# A nanobody against a nucleotidyltransferase domain protein

The site on this Methanomassiliicoccaceae nucleotidyltransferase domain protein mixes greasy helical side chains with charged groups and a neighbouring strand. A binder has to cover the hydrophobic surface without leaving polar groups deprived of both water and partners.

Target sequence: MPSAKKKIYSIGELKEIVAPVAERYGVAKVYLFGSVARGDYDENSDYDFCIEPGRIQDLLALSGFFQDLRYAVGREIDLVDTKSLKPDFLNAVLSEGVIVYEE

Starting nanobody (VHH): EVQLAESGGGLVEPGGSLRLSCAASGRISSADIMGWGRQAPGKQRELVATIQSDGSTEYVDSVKGRFTISRDNAKNTVYLQMNSLKPEDTAVYYCNAMQLKDGKLTTLSWGQGTQVTVSS

This is the structural model for those sequences.
Amino acid sequence: MPSAKKKIYSIGELKEIVAPVAERYGVAKVYLFGSVARGDYDENSDYDFCIEPGRIQDLLALSGFFQDLRYAVGREIDLVDTKSLKPDFLNAVLSEGVIVYEE
Amino acid sequence: EVQLAESGGGLVEPGGSLRLSCAASGRISSADIMGWGRQAPGKQRELVATIQSDGSTEYVDSVKGRFTISRDNAKNTVYLQMNSLKPEDTAVYYCNAMQLKDGKLTTLSWGQGTQVTVSS
């Protein structure tokens, strides 16, 4: 039960944590963006993830991946997919984001 | 802020049925997705059913055809009808509320859970 926040993991640690979750759901790619990716986060920051869905094709699978990833990282997260973003925001994610999983 | 309270769990024989209820206190209308998850002993919690505000439902294969999620917005309540229960359905069942705004998925709340035990 993740009742207490875990520390913010390094990028390398995140890659190891994300991989089994992303593989289980068939996600094509996971980007980390936002304050953690920029390195300007604090103890209250959430992870911001963006995905290329791959084999995720319904909301149950997306929600399941979201909840499993949230549990795995031990902190609140936000999750978006690349197909839901407006072009300006998508460009920001692609230019500033760090790839933490790619199949 | 949505607070969720589950009820309706209990002990049931294989093949039996239970109906779980999830009463929300607060603004359930802000939840775009309601769901039921379950956590079996020694296992990670898994979502098994979801329902969107438009009534669309999805189920994992292991419960499809046996479980039915439904939503009554006037009563601010979500239900899980569980039929043909099997011992492997034994778990604590949790209600979940999520928001989907501008493509961004966030968790609003999880309930405290209700125990379902299926035993011969």

All structures and shifts in binding described here come from computation, not measurement. Numbering is sequential along each chain rather than by an antibody scheme, and residues belong to the binder unless marked as the target's. Each variant is built on, and compared with, the reference: the best design up to that point.

## CDR2 and the middle of CDR3

Flagging p.Tyr59Glu/p.Leu105Tyr: predicted to be far looser than the reference, and dropped. Leu105 sits against target Leu62 and Phe66 and shares a backbone hydrogen bond with target Leu79, while Tyr59 only grazes target Leu60. The variant cannot be placed reliably. A tyrosine hydroxyl may suit that greasy patch poorly, but the new glutamate could also be responsible.

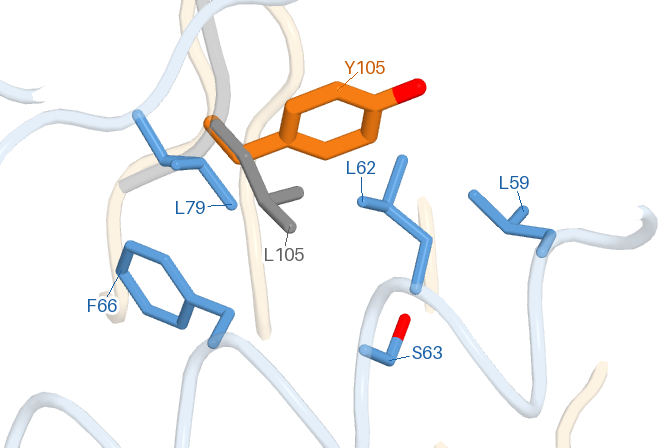
p.Leu105Tyr beside target Leu59, Leu62, Ser63, Phe66 and Leu79, with the old side chain gray, the new one orange and target residues blue. Dashes in these pictures mark polar contacts in a single prediction; some don't hold up in repeat predictions, and the text doesn't count them.

Variant p.Gln52Leu/p.Leu100Tyr behaves in the model as an equivalent of the reference, which stays. Leu52 rests on target Leu59 as glutamine does. Tyr100 lies against target Leu59 and Leu62, where leucine hardly reaches the former, yet the added contact brings no evident net gain.

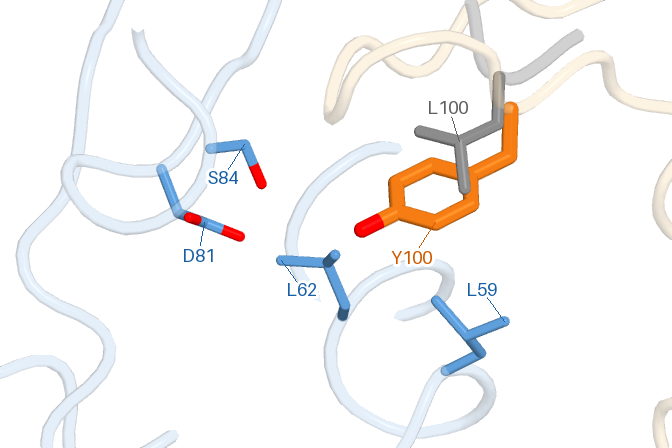
p.Leu100Tyr with target Leu59, Leu62, Asp81 and Ser84.

If you make p.Leu100Lys/p.Asp102Ile, predicted binding goes down, so neither change is kept. Leu100 and Asp102 merely brush target Leu59 and Ser84, respectively, and the variant has no dependable pose. A charge near the target's leucine may be costly, though the loss of Asp102 could matter too.

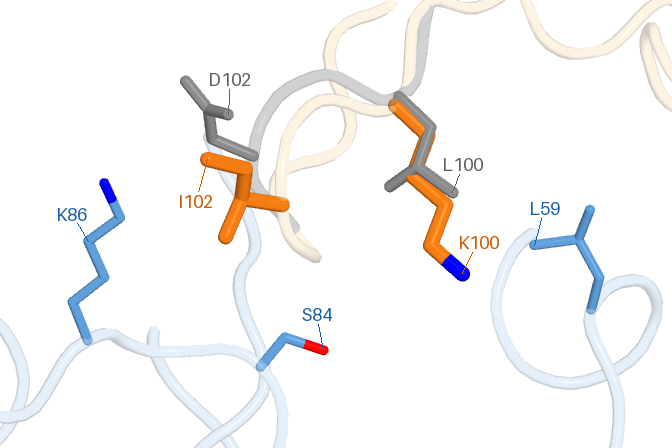
p.Leu100Lys/p.Asp102Ile with target Leu59, Ser84 and Lys86.

Once p.Tyr59Phe/p.Gly103Leu is introduced, the nanobody is expected to bind more weakly, and the reference stands. Position 59 still skims target Leu60. Gly103 lies lightly along target Leu79, Val80, Asp81 and Ser84, whereas leucine presses on target Ser84 alone. Glycine may allow a loop shape that leucine resists.

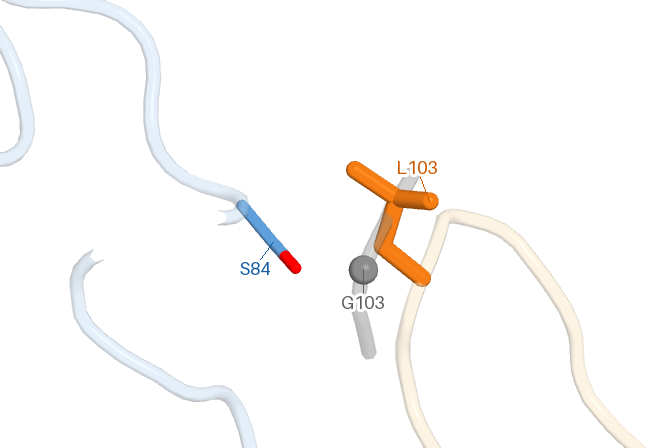
p.Gly103Leu with target Ser84.

Here's the takeaway for p.Thr50Val/p.Thr106His: computed binding holds steady, and the pair is not adopted. Valine, similar in shape to threonine, keeps the contact with target Leu60. His106 hydrogen-bonds to target Asp78, which Thr106 scarcely meets. Elsewhere, Arg45 leaves the like-charged target Arg70, but Leu47 loses its packing with target Gln67, and Glu58 with target Leu60. These effects may cancel.

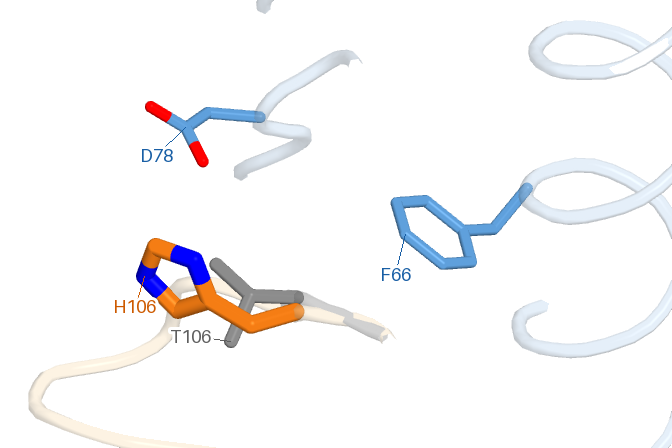
p.Thr106His with target Phe66 and Asp78.

Flagging p.Tyr59Asn/p.Leu100Met: by prediction, probably indistinguishable from the reference, which remains. Asn59 is as marginal to target Leu60 as tyrosine is, and Met100 adds only a glancing touch on target Leu62 to that on target Leu59. Both positions appear peripheral.

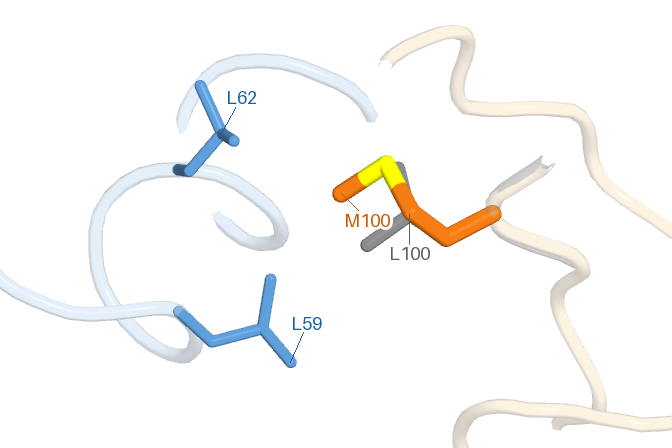
p.Leu100Met with target Leu59 and Leu62.

## CDR3 along the target's strand and helix

Variant p.Thr50Ser/p.Lys104Ser is modelled as a compromised binder and is set aside. Ser50 still meets target Leu60. Lys104 forms a salt bridge with target Asp78 and lies against target Val80, but the short serine hardly reaches either. That loss is the likelier cause, although position 50 also gives up a methyl group.

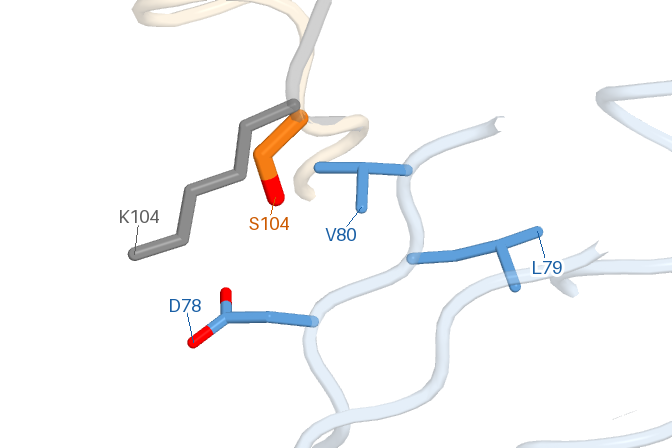
p.Lys104Ser with target Asp78, Leu79 and Val80.

If you make p.Lys104Leu/p.Thr106Leu, predicted binding falls sharply, and the pair is discarded. No trustworthy pose emerges. Leucine cannot replace the Lys104 salt bridge, and Thr106 also borders target Asp78, so two nonpolar side chains may leave that carboxylate without a partner.

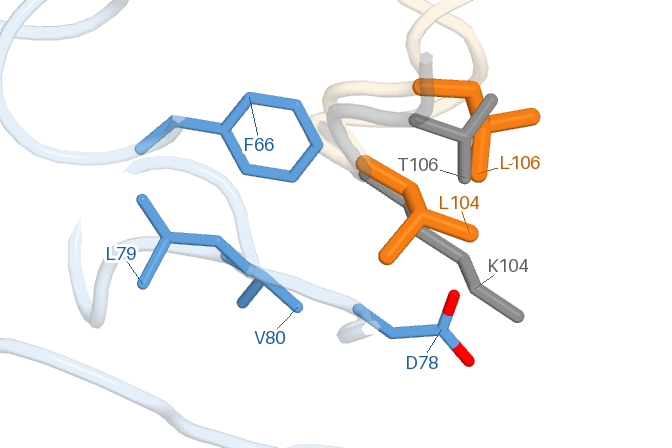
p.Lys104Leu/p.Thr106Leu with target Phe66, Asp78, Leu79 and Val80.

Once p.Thr106Ser/p.Leu108Gly is introduced, the nanobody becomes a far tighter binder in the prediction, and this is the new reference. Leu108 has no stable target contact, whereas the Gly108 backbone hydrogen-bonds to target Arg70. Ser106, like threonine, makes only faint contact.

Elsewhere, Leu105 gains packing with target Leu79, Glu58 bonds to the backbone of target Leu59, and Gln44 trades contact with target Tyr71 for a hydrogen bond to target Arg24. Arg45 parts from target Arg70, and Leu47 from target Gln67. Glycine's flexibility may let CDR3 settle differently, but neither change is tested alone.

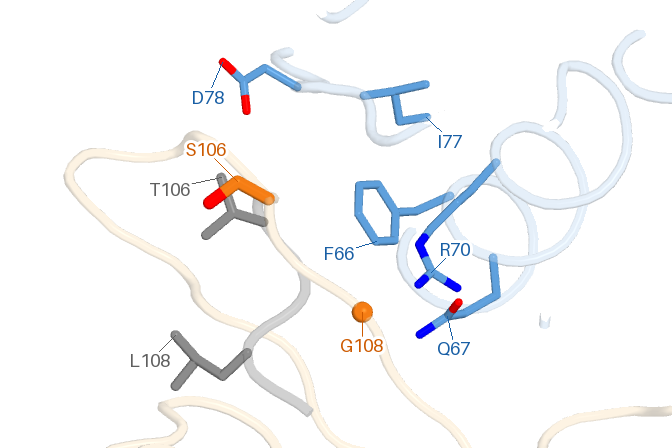
p.Thr106Ser/p.Leu108Gly with target Phe66, Gln67, Arg70, Ile77 and Asp78.

## Around the target's helical leucines

The takeaway for p.Gln52Leu/p.Ser53Gly is that modelled binding deteriorates, so the reference stays. Position 52 still rests on target Leu59 and position 53 has no lasting contact either way, so contacts do not explain the result. Since Leu52 appears in an earlier neutral pair, a more flexible CDR2 backbone from Gly53 is one possibility.

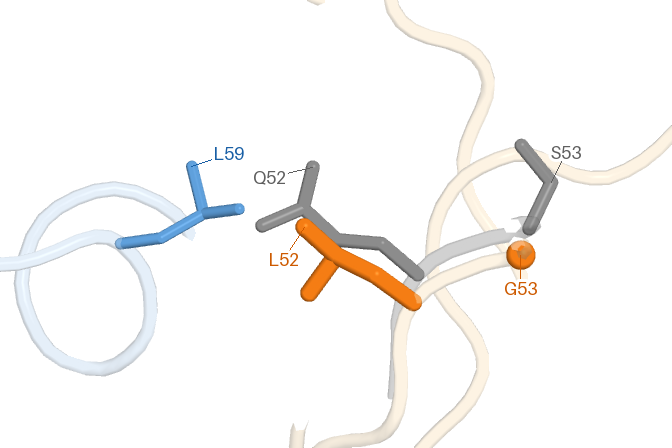
p.Gln52Leu/p.Ser53Gly with target Leu59.

Flagging p.Tyr59Lys/p.Leu105Phe: computed to bind much like the reference, and not carried forward. Position 59 stays at the fringe of target Leu60. Phe105 keeps target Leu62 and Phe66 and adds target Leu59 and Ser63, while losing the packing, but not the backbone bond, with target Leu79. Leu47 gains target Gly64 and Val60 loses target Leu60. A ring apparently fits here, so size alone is unlikely to explain the Tyr105 variant.

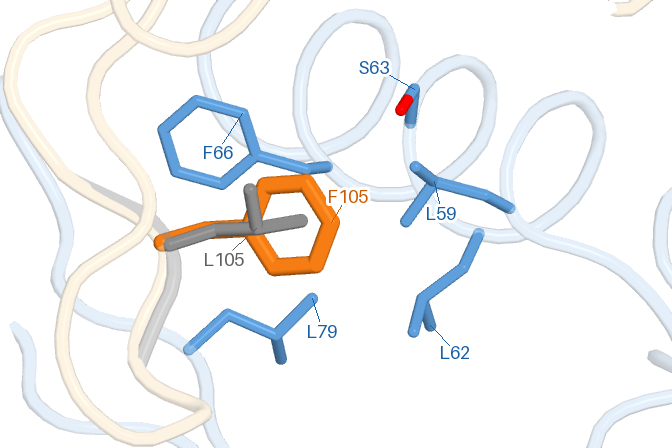
p.Leu105Phe with target Leu59, Leu62, Ser63, Phe66 and Leu79.

Variant p.Glu58Gln/p.Ser109Lys is predicted to match the reference, which is retained. Glutamine removes the like-charge pairing with target Asp58 and leans on target Leu60, but forfeits glutamate's hydrogen bonds to the backbone of target Leu59 and Leu60, plausibly an even trade. Position 109 only grazes target Gln67 with either residue.

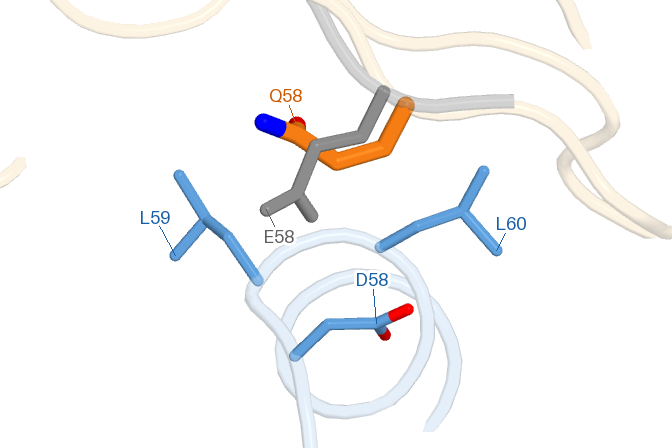
p.Glu58Gln with target Asp58, Leu59 and Leu60.

## CDR3 and its neighbouring loops

If you make p.Met98Ile/p.Thr107Asp, predicted binding goes up, and both changes enter the reference. Ile98 covers target Ser63, Phe66 and Gln67 as methionine does, and its stiffer, branched side chain may cost less to immobilise. Thr107, by now only brushing the target, becomes an acid close to target Glu76. Glu58 also loses its bonds to the target backbone, and Leu105 its packing with target Leu79, so the contacts do not account for the gain.

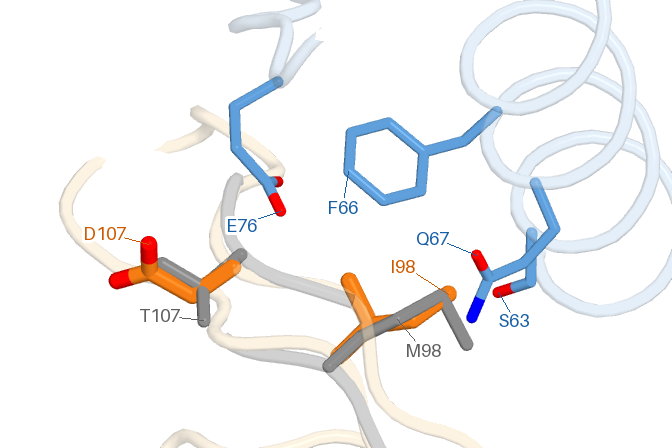
p.Met98Ile/p.Thr107Asp with target Ser63, Phe66, Gln67 and Glu76.

Once p.Tyr59Leu/p.Gly103Leu is introduced, expected binding becomes far weaker, and the variant is dropped. Tyr59 skims target Leu60 and Gly103 skims target Leu79 and Val80; their replacements cannot be placed with confidence. Both Leu103 variants lose ground while some changes at position 59 are tolerated, which points to the glycine without isolating it.

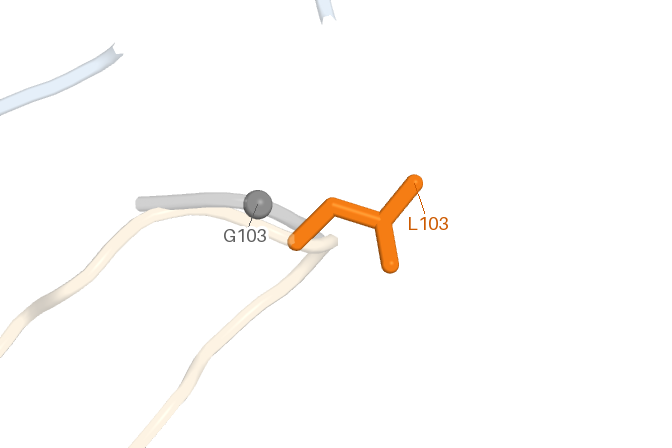
p.Gly103Leu, with no target residue near enough to draw.

Here's the takeaway for p.Ile33Arg/p.Ala97Pro: computed binding deteriorates greatly, and neither change is kept. Ile33 in CDR1 rests on target Leu59, while Ala97 scarcely meets target Gln67. With no reliable pose, the cause is uncertain: arginine may bring charge against a leucine, or proline may distort the base of CDR3.

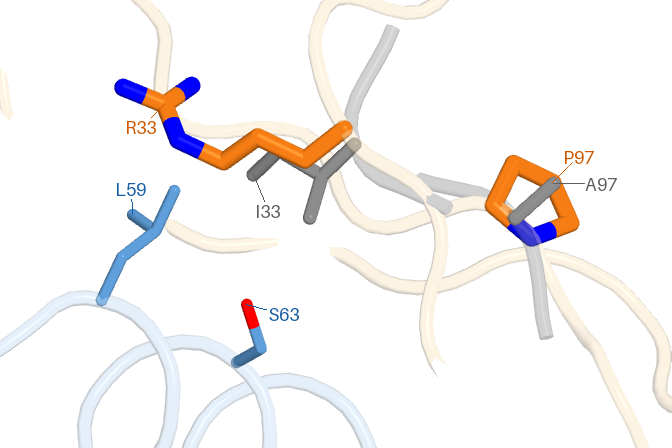
p.Ile33Arg/p.Ala97Pro laid onto the reference's pose, with target Leu59 and Ser63.

Flagging p.Glu58Asp/p.Gly108Ala: predicted to be far looser than the reference, and not adopted. The shorter Asp58 loses glutamate's contacts with target Asp58 and Leu60. Ala108 keeps the backbone bond to target Arg70 and adds packing with target Ser63 and Phe66, but the binder shifts. Arg27 gains a salt bridge to target Glu76 while nearing target Arg70, and Asn96 bonds to target Ser63. Leu47, Thr50 and Gln52 lose target Ser63, Leu60 and Leu59, respectively, which may outweigh those gains. Either change could drive the shift.

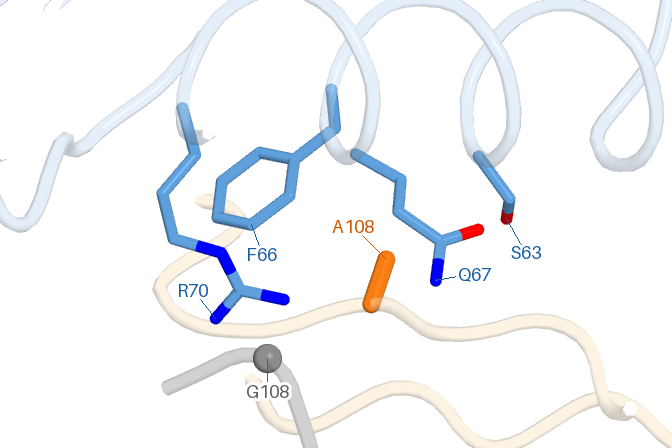
p.Gly108Ala with target Ser63, Phe66, Gln67 and Arg70.

## The whole interface

The best design carries p.Met98Ile/p.Thr106Ser/p.Thr107Asp/p.Leu108Gly. It is predicted to bind far better than the start, with a confidently modelled interface.

Final sequence: EVQLAESGGGLVEPGGSLRLSCAASGRISSADIMGWGRQAPGKQRELVATIQSDGSTEYVDSVKGRFTISRDNAKNTVYLQMNSLKPEDTAVYYCNAIQLKDGKLSDGSWGQGTQVTVSS

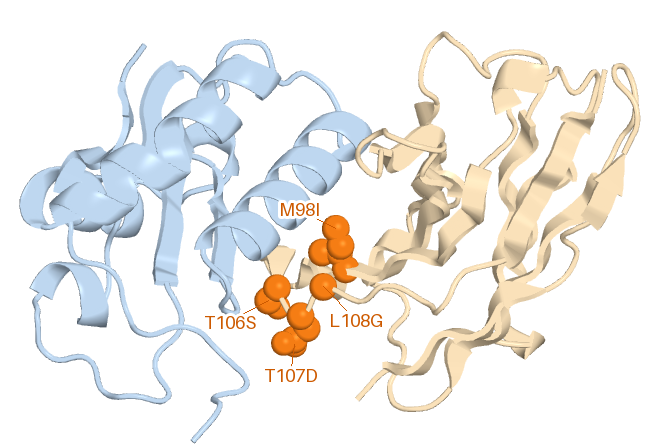
The final complex, with the target pale blue, the binder pale orange and side chains that differ from the start as orange spheres.

The predictions favor nonpolar cover for the target's helical face: Ile33 on target Leu59, Ile98 on target Phe66, and leucine or phenylalanine at 105, whose backbone pairs with target Leu79. Thr50, Gln52, Glu58 and Val60 surround target Leu59 and Leu60, while Leu47 and Trp110 meet target Ser63 and Gln67. For polar partners, they favor Lys104 opposite target Asp78 and the Gly108 backbone at target Arg70. The gains belong to pairs: Ser106 with Gly108, and Ile98 with Asp107.

Judging from paired changes, the predictions disfavor removing the charge at 104, adding bulk at 103, placing charged side chains at 33 or 100 beside target Leu59, and shortening Glu58 while enlarging Gly108. Extra contacts alone do not reliably improve predicted binding.